User: The target is Ribonuclease VapC: MTLVAIADTNGLYRLLDPNLTGHQEHRKALAATSHLVISPLVLAELDYLIATRAGARKALAAARFIERNVATRRFEVPPVSAHLSAAIAVAEGYADADGGKGIGLTGAMNVALAAAYRTDALLTTDHHFRMVRPLTGHPAFRLLPDDL

The starting minibinder is: SNYSVSDFFDTAEEILGYLDEGTDESFRLAIEAFDELIEILEELFADADSEKGIALTNELQYWVDMAKEDGYENNPAVVSDLKEILKDTRALL

Folding the sequences together gives this model.
């Protein structure tokens, strides 16, 4: 199986906290993917989120989990500088969404990475992606685990 | 290879006994035995070129690390994840 997915911060967080609603569904969604792409922006957000809620040592445990999966090519944390212009264009196109809050640069980078990796699959619970068009020919994003 | 599938089953049975006991002390013993299980699985799945097995072993390591950071407190949600990963690992062997 060759499903590539782009990870969002909330999707990874639900995978890594066993007490959150949807945790087991996120484990199943990860198992259905062959390769998970994690932007450095998502990694930074995840680290901050876990450190704030559970402490730095647990955030490091999550970082080590990601590192082990990068070493085995299950995950990838790619350089993103080449995608910055596309991400800014996406963020600009949705700047008026959500009462003028837009979708955020991290979310926009995920859209750009989805195009770069030729996938419509996002690991996320963020319903804003329901209104966001893939940059490729895909008609809509698949939001895993819900659309699995 | 230094390990066999029989080594996995022996260690897994010990671990399940500790997890079922359900005390902080038995949970600590389970987590310590998981360190050995992970060594066994890393070798078995590397020898088998099992991408799914390697991925499950990485998940297992995460929860072992988290249990150690929690001071070996018996956490039912972590126990549930450990048991599910163990079941999935057994199915690959």
């Amino acid at each position: 199986m060759t499903l590539v997915a782009i990870a969002d911060t909330n999707g990874l967080y639900r995978l890594l906290d066993p007490n959150l609603t949807g945790h087991q569904e996120h484990r199943k969604a990860l198992a259905a993917t062959s390769h998970l792409v994690i932007s450095p922006l998502v990694l930074a957000e995840l680290d901050y989120l876990i450190a704030t809620r559970a402490g730095a040592r647990k955030a490091l445990a999550a970082a080590r989990f990601i590192e082990r999966n990068v070493a085995t090519r299950r995950f990838e944390v790619p350089p993103v500088s080449a995608h910055l212009s596309a991400a800014i264009a996406v963020a600009e196109g949705y700047a008026d969404a959500d009462g003028g809050k837009g979708i955020g640069l991290t979310g926009a980078m995920n859209v750009a990475l989805a195009a770069a990796y030729r996938t419509d699959a996002l690991l996320t619970t963020d319903h804003h992606f329901r209104m966001v068009r893939p940059l490729t020919g895909h008609p809509a994003f698949r939001l895993l685990p819900d659309d699995l | 290879s230094n390990y066999s599938v029989s080594d996995f089953f022996d260690t897994a049975e010990e671990i399940l006994g500790y997890l079922d006991e359900g005390t902080d002390e038995s949970f600590r013993l389970a987590i310590e035995a998981f360190d050995e299980l992970i060594e066994i699985l890393e070798e078995l799945f590397a020898d088998a070129d099992s991408e799914k097995g390697i991925a499950l072993t990485n998940e297992l390591q995460y929860w072992v690390d988290m249990a150690k950071e929690d001071g070996y407190e018996n956490n039912p949600a972590v126990v549930s994840d450990l048991k599910e990963i163990l079941k999935d690992t057994r199915a690959l062997l």

Model: Every structure and outcome here is a computed prediction, with nothing measured in a lab.

User: The first step is L56Q with Y62N, in binder helix 3. Leu56 grazes target Arg27, while Tyr62 lies against target Leu16, Ala61, Ala62 and Phe65 and hydrogen-bonds to the Leu16 backbone. True or false: the pair costs predicted binding.

Model: True, much is lost, so the start remains the reference, the best design so far on which each step builds. The binder shifts, Gln56 has no stable contact, and Asn62 meets target Phe65 and Asn69. Asparagine probably cannot cover the hydrophobic patch as the ring does.

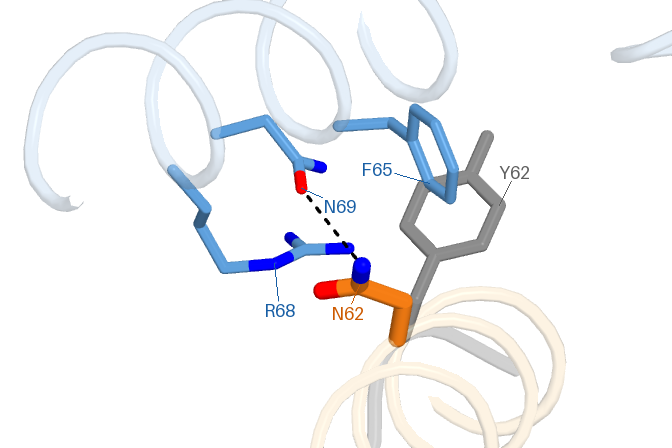
Y62N near target Phe65, Arg68 and Asn69, with the old side chain gray, the new one orange and target residues blue. The close-ups each come from a single predicted structure, whose polar contacts are dashed; the text goes by what most predictions agree on, which may be fewer bonds.

User: Binder Glu59 forms a salt bridge with target Arg27 and touches Phe65; Glu84, in helix 4, skims that arginine. If I introduce E59R and E84D, does predicted binding go down?

Model: Yes, it drops sharply, and no reliable pose emerges. Repulsion between the new arginine and target Arg27 is a plausible cause.

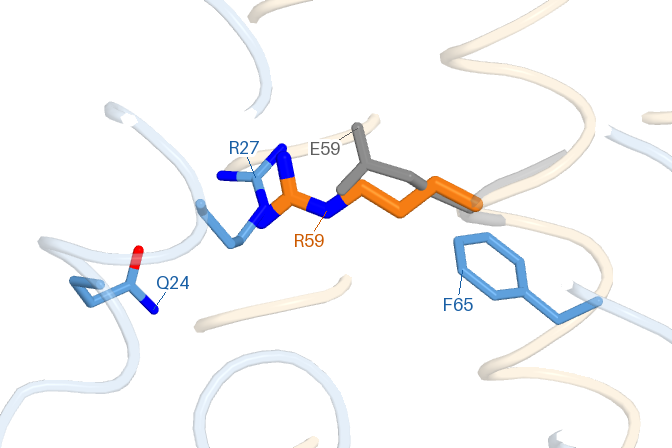
E59R beside target Gln24, Arg27 and Phe65.

User: E59M changes the same glutamate, and E69R replaces a helix 3 residue resting on target Arg57. Tag the prediction: better, worse or tie.

Model: Worse, by far. Met59 touches target Leu15 and Phe65 but loses the salt bridge, and Arg69 sits near target Arg64. Both mutations likely suit this positive surface poorly.

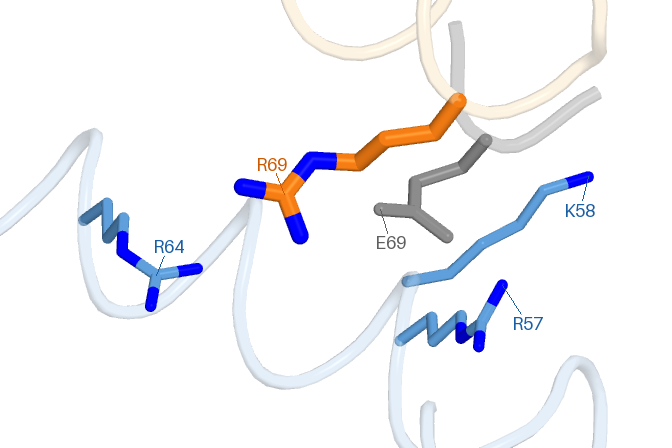
E69R among target Arg57, Lys58 and Arg64.

User: Y62R replaces the ring on the hydrophobic patch, and D88E alters a helix 4 residue just reaching target Arg27. True or false: modelled binding suffers.

Model: True, severely. The binder has no trustworthy placement, perhaps because a charged side chain replaces the ring on a nonpolar surface.

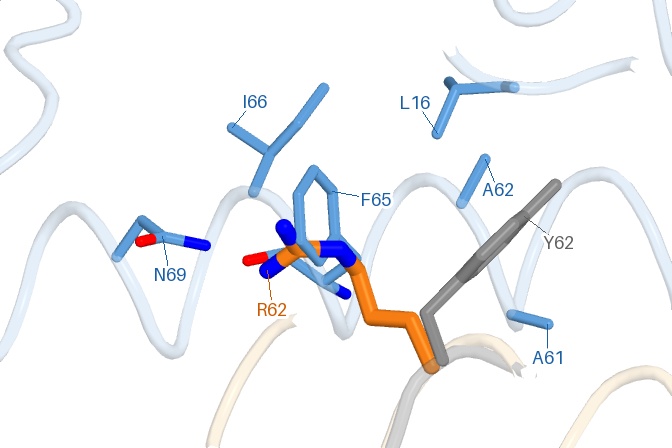
Y62R with target Leu16, Ala61, Ala62 and Phe65.

User: Glu42, in binder helix 2, pairs with target Arg68, and Glu69 leans on target Arg57. With E42A and E69G, does predicted binding fall?

Model: Yes, it drops. Neither new residue holds a contact, and binder Asp70 loses its salt bridge to target Lys58. Reduced charge pairing may be responsible, and glycine may also loosen the helix.

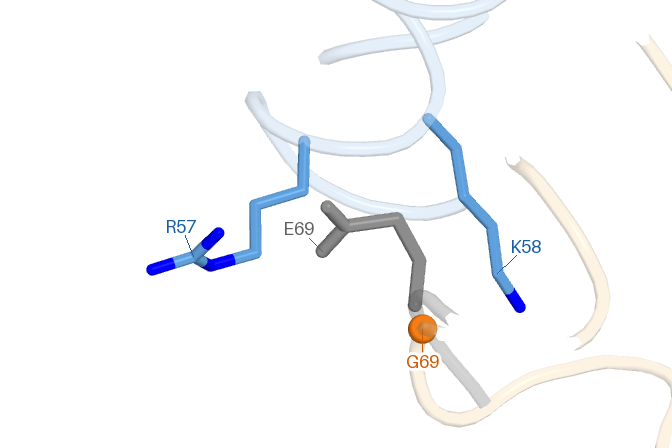
E69G next to target Arg57 and Lys58.

User: Asn58, in binder helix 3, hydrogen-bonds to target Arg68 and Asn69, and Glu59 pairs with target Arg27. Is N58G with E59K predicted better, worse or tied?

Model: Far worse, with no dependable pose. Glycine has no side chain for those bonds, and lysine probably repels Arg27.

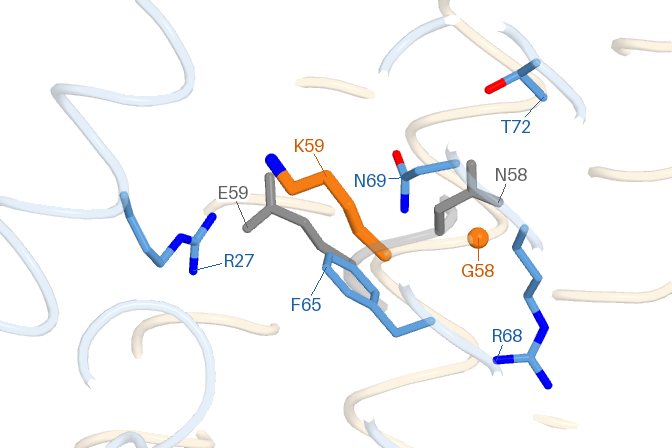
N58G and E59K with target Arg27, Arg68 and Asn69.

User: Y62H changes the ring on the patch, and D81P replaces a helix 4 residue hydrogen-bonded to target His23 and Gln24. True or false: expected binding is lost.

Model: True, a great deal, and the placement becomes uncertain. Histidine is smaller and more polar than tyrosine, and proline can disrupt a helix, so either could be responsible.

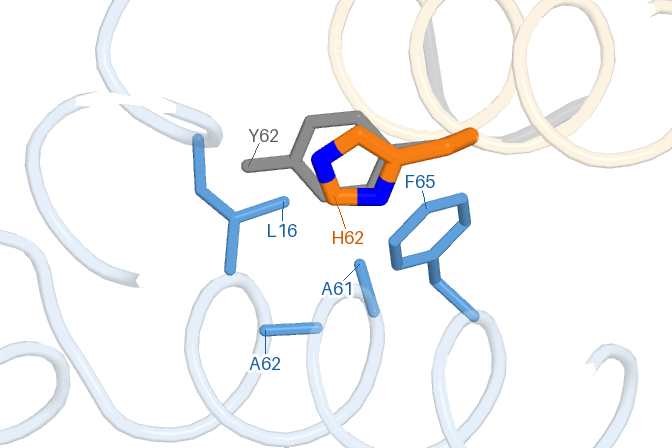
Y62H facing target Leu16, Ala61, Ala62 and Phe65.

User: Binder loop residue Asn75 brushes target Asn19, and Val78, in helix 4, brushes target Pro18. If I introduce N75V and V78I, does computed binding go down?

Model: No, it holds about steady, and the reference stays. Val75 has no lasting contact and Ile78 still only grazes Pro18, so the extra hydrophobic surface apparently goes unused.

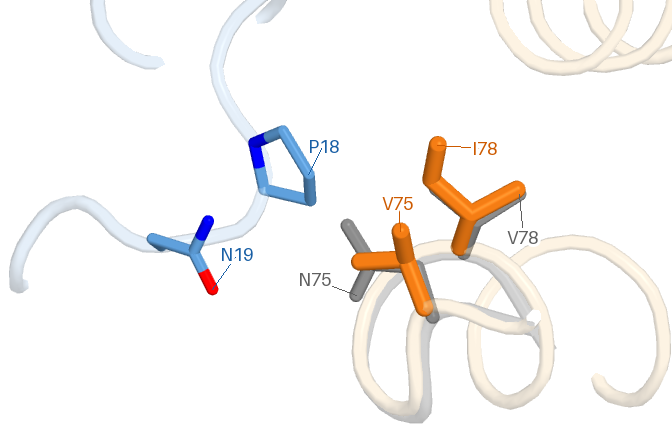
V78I and N75V near target Pro18 and Asn19.

User: Asp65, in binder helix 3, just reaches target Ala61, and Asp81 bonds to target His23 and Gln24. Tag the prediction for D65E with D81T: better, worse or tie.

Model: Better, and both mutations enter the reference. Glu65 rests on Ala61 and forms a salt bridge with target Arg64, while Thr81 keeps both hydrogen bonds. Elsewhere, binder Gln61 gains a hydrogen bond to target Arg68, and binder Asn58 lets go of target Asn69. Glutamate's longer reach may help, though its effect cannot be separated from threonine's.

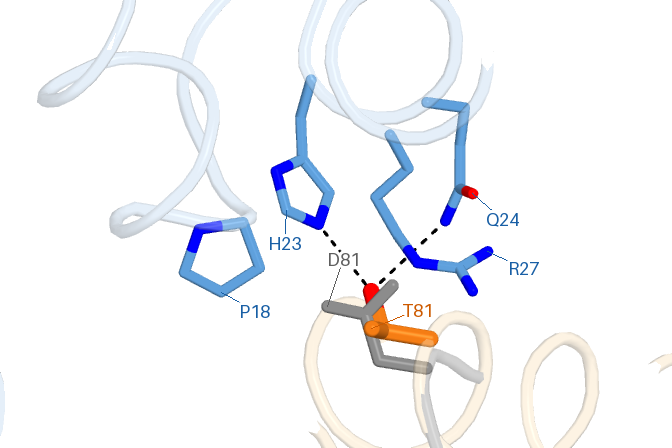
D81T beside target Pro18, His23 and Gln24.

User: In helix 3, Asn58 now touches just target Arg68, and Trp63 covers target Leu16, Asp17, Pro18 and His23. True or false: N58L with W63H costs predicted binding.

Model: False; it gains, and becomes the reference. Leu58 lies against target Arg68 and Asn69, while His63 keeps only Pro18. Binder Asn75 and Ala77 now engage target Asn19. Leucine may fit the arginine's nonpolar stem, and the smaller ring may let the nearby loop settle closer.

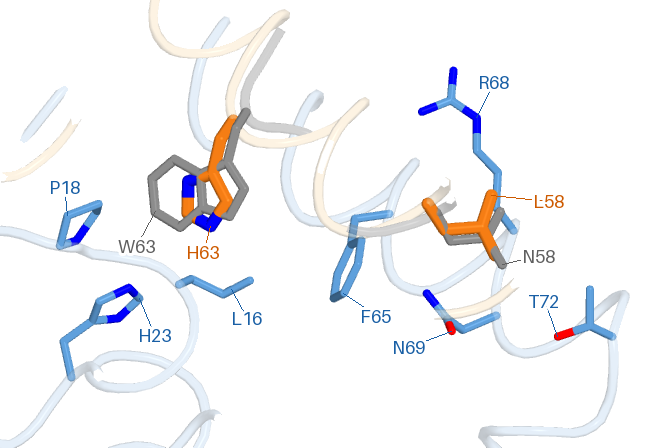
W63H and N58L with target Pro18, His23, Arg68 and Asn69.

User: Asp24, in binder helix 2, has no regular target contact, and Met66, in helix 3, touches target Lys58. With D24N and M66V, does modelled binding go down?

Model: No, it goes up, and both join the reference. Val66 still touches Lys58, and Asn24 still has no partner, so the contacts do not explain the gain.

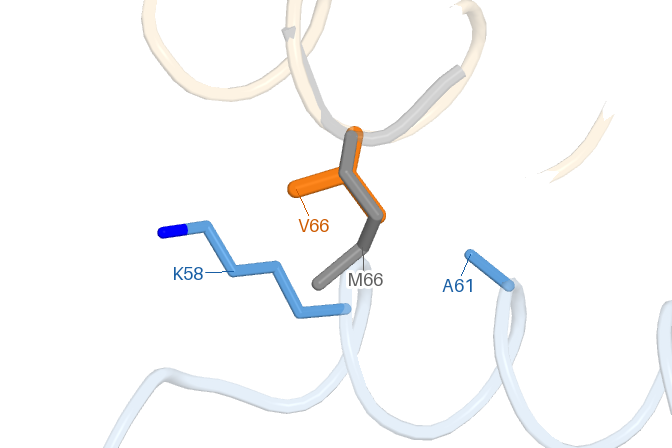
M66V near target Lys58 and Ala61.

User: In this reference, helix 3 residues Glu65 and Asp70 form salt bridges with target Arg68 and Lys58, respectively. Is E65D with D70N predicted better, worse or tied?

Model: Roughly tied, so neither is kept. Asp65 retains its bridge and Asn70 hydrogen-bonds to Lys58, although binder Gln61 and Val66 lose their packing. A neutral polar partner seems adequate for Lys58 here.

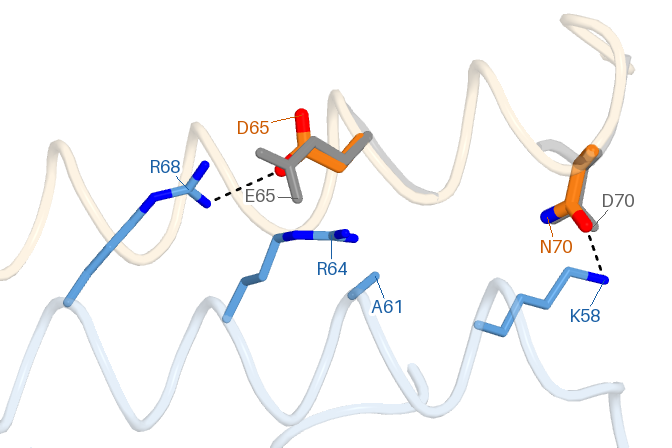
E65D and D70N among target Lys58, Arg64 and Arg68.

User: Binder Glu69 rests on target Arg57, and Asn75 now hydrogen-bonds to target Asn19. True or false: E69W with N75T weakens predicted binding.

Model: True, greatly, leaving no credible pose. A bulky neutral ring may suit the basic surroundings less than glutamate does, and threonine may miss the loop's hydrogen bond.

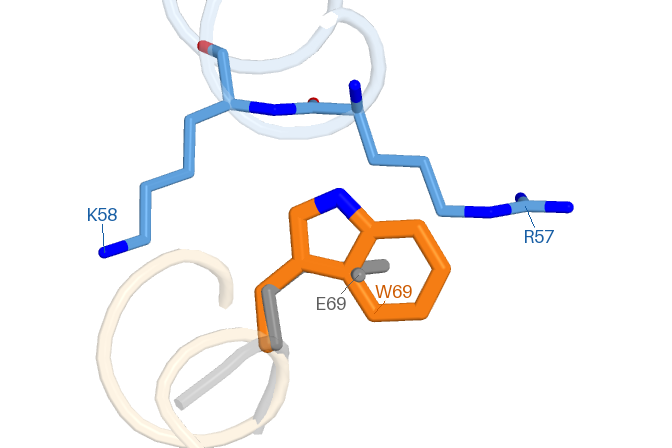
E69W beside target Arg57 and Lys58.

User: Ala55, in binder helix 3, skims target Arg74, and Asn75 has its bond to target Asn19. If I introduce A55E and N75K, does expected binding fall?

Model: Yes, steeply. The binder docks differently, with Glu55 against target Arg27 and Lys28, and Lys75 without a stable partner. The new acid may draw it toward another basic patch as the loop lets go.

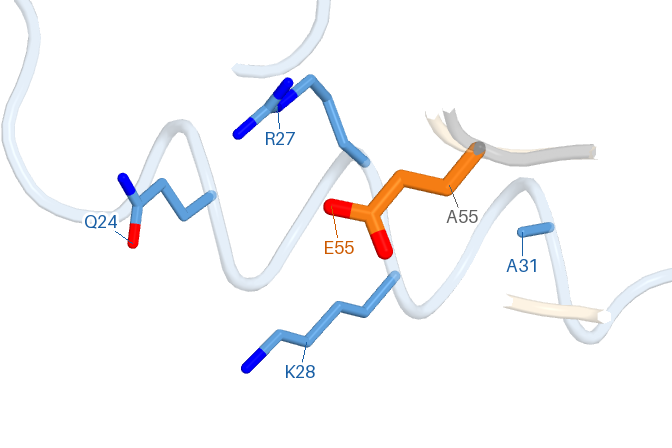
A55E with target Gln24, Arg27, Lys28 and Ala31.

User: E69K changes the glutamate on target Arg57, and I85P replaces a helix 4 residue grazing target Arg27. Tag the prediction: better, worse or tie.

Model: Much worse, and the binder cannot be placed reliably. Charge repulsion and a proline-distorted helix are both plausible causes.

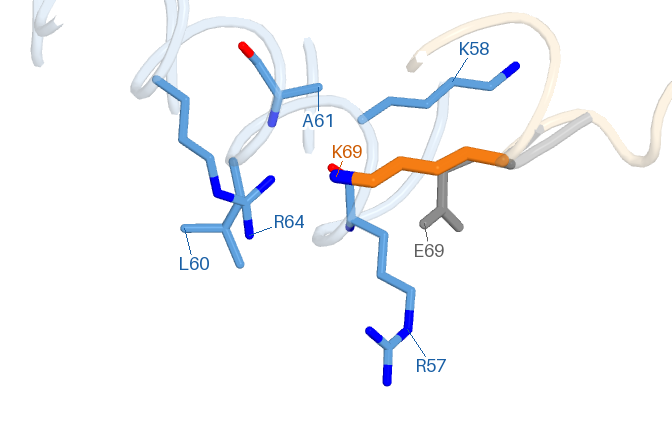
E69K near target Arg57, Lys58 and Arg64.

User: Gln61, in binder helix 3, lies against target Arg68, and Asp88 now forms a salt bridge with target Arg27. True or false: Q61S with D88Y costs computed binding.

Model: True, heavily, with no convincing pose. Serine is probably too short to support Arg68, and tyrosine lacks the charge to pair with Arg27.

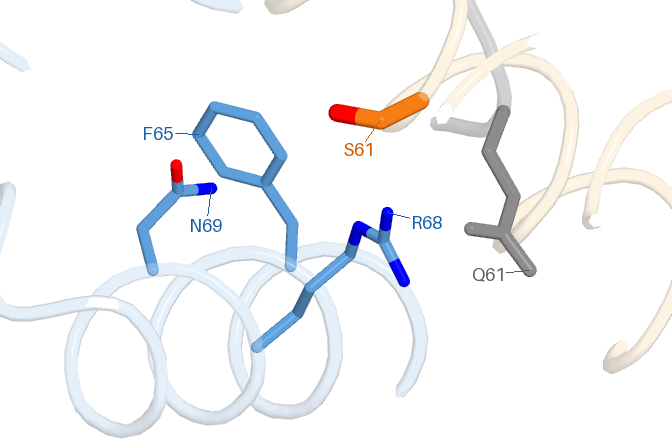
Q61S beside target Phe65, Arg68 and Asn69.

User: Binder Glu65 pairs with target Arg68, while Thr81 touches target Pro18 and His23 and hydrogen-bonds to His23 and Gln24. With E65H and T81V, does predicted binding go down?

Model: Yes, it drops. His65 touches target Ala61 without a salt bridge, and Val81 keeps the packing but loses the hydrogen bonds. Valine resembles threonine without its hydroxyl, so lost polar contacts at either site likely matter.

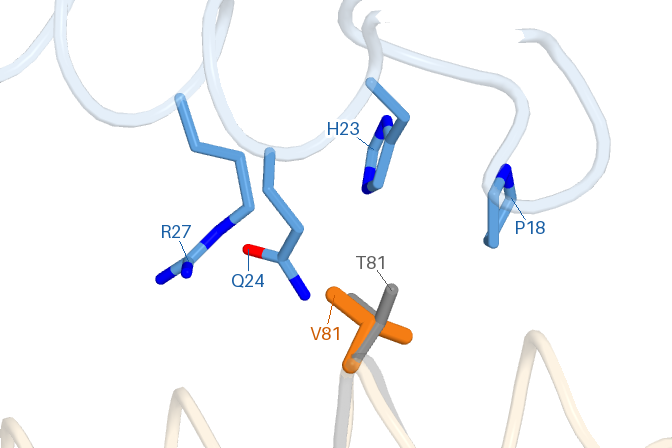
T81V with target Pro18, His23 and Gln24.

User: Which design is best overall, and what does this target want?

Model: The best carries D24N, N58L, W63H, D65E, M66V and D81T, and is predicted to bind far better than the start, with a confidently modelled interface: SNYSVSDFFDTAEEILGYLDEGTNESFRLAIEAFDELIEILEELFADADSEKGIALTLELQYHVEVAKEDGYENNPAVVSTLKEILKDTRALL

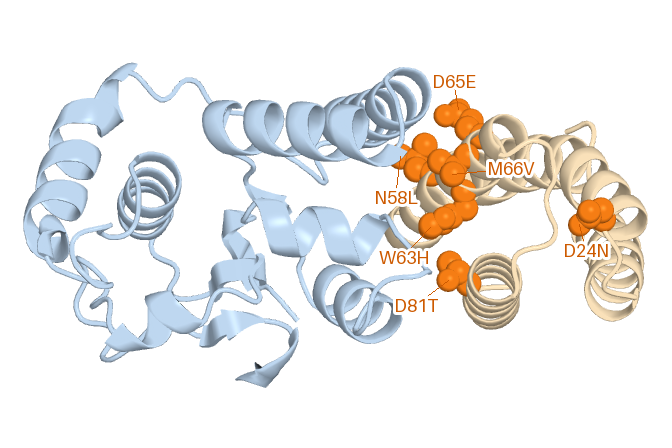
The final complex, with the target pale blue, the binder pale orange and side chains that differ from the start as orange spheres.

The predictions favor a hydrophobic center surrounded by acidic and polar groups on binder helices 3 and 4, although paired mutations make each position's role an inference. At the center, Tyr62 covers target Leu16, Ala61, Ala62 and Phe65. Around it, Glu59 and Asp88 pair with target Arg27, an acid at 65 pairs with target Arg68, and Glu69 rests on target Arg57. Aspartate or asparagine at 70 can serve target Lys58.

They also favor Leu58 and Gln61 against target Arg68, the smaller His63 and Val66 on target Pro18 and Lys58, and hydrogen bonds from Asn75 to target Asn19 and from Thr81 to target His23 and Gln24. They disfavor small polar or charged replacements for Tyr62, loss or reversal of the negative charge at binder positions 59 and 69, and glycine or proline within the contacting helices.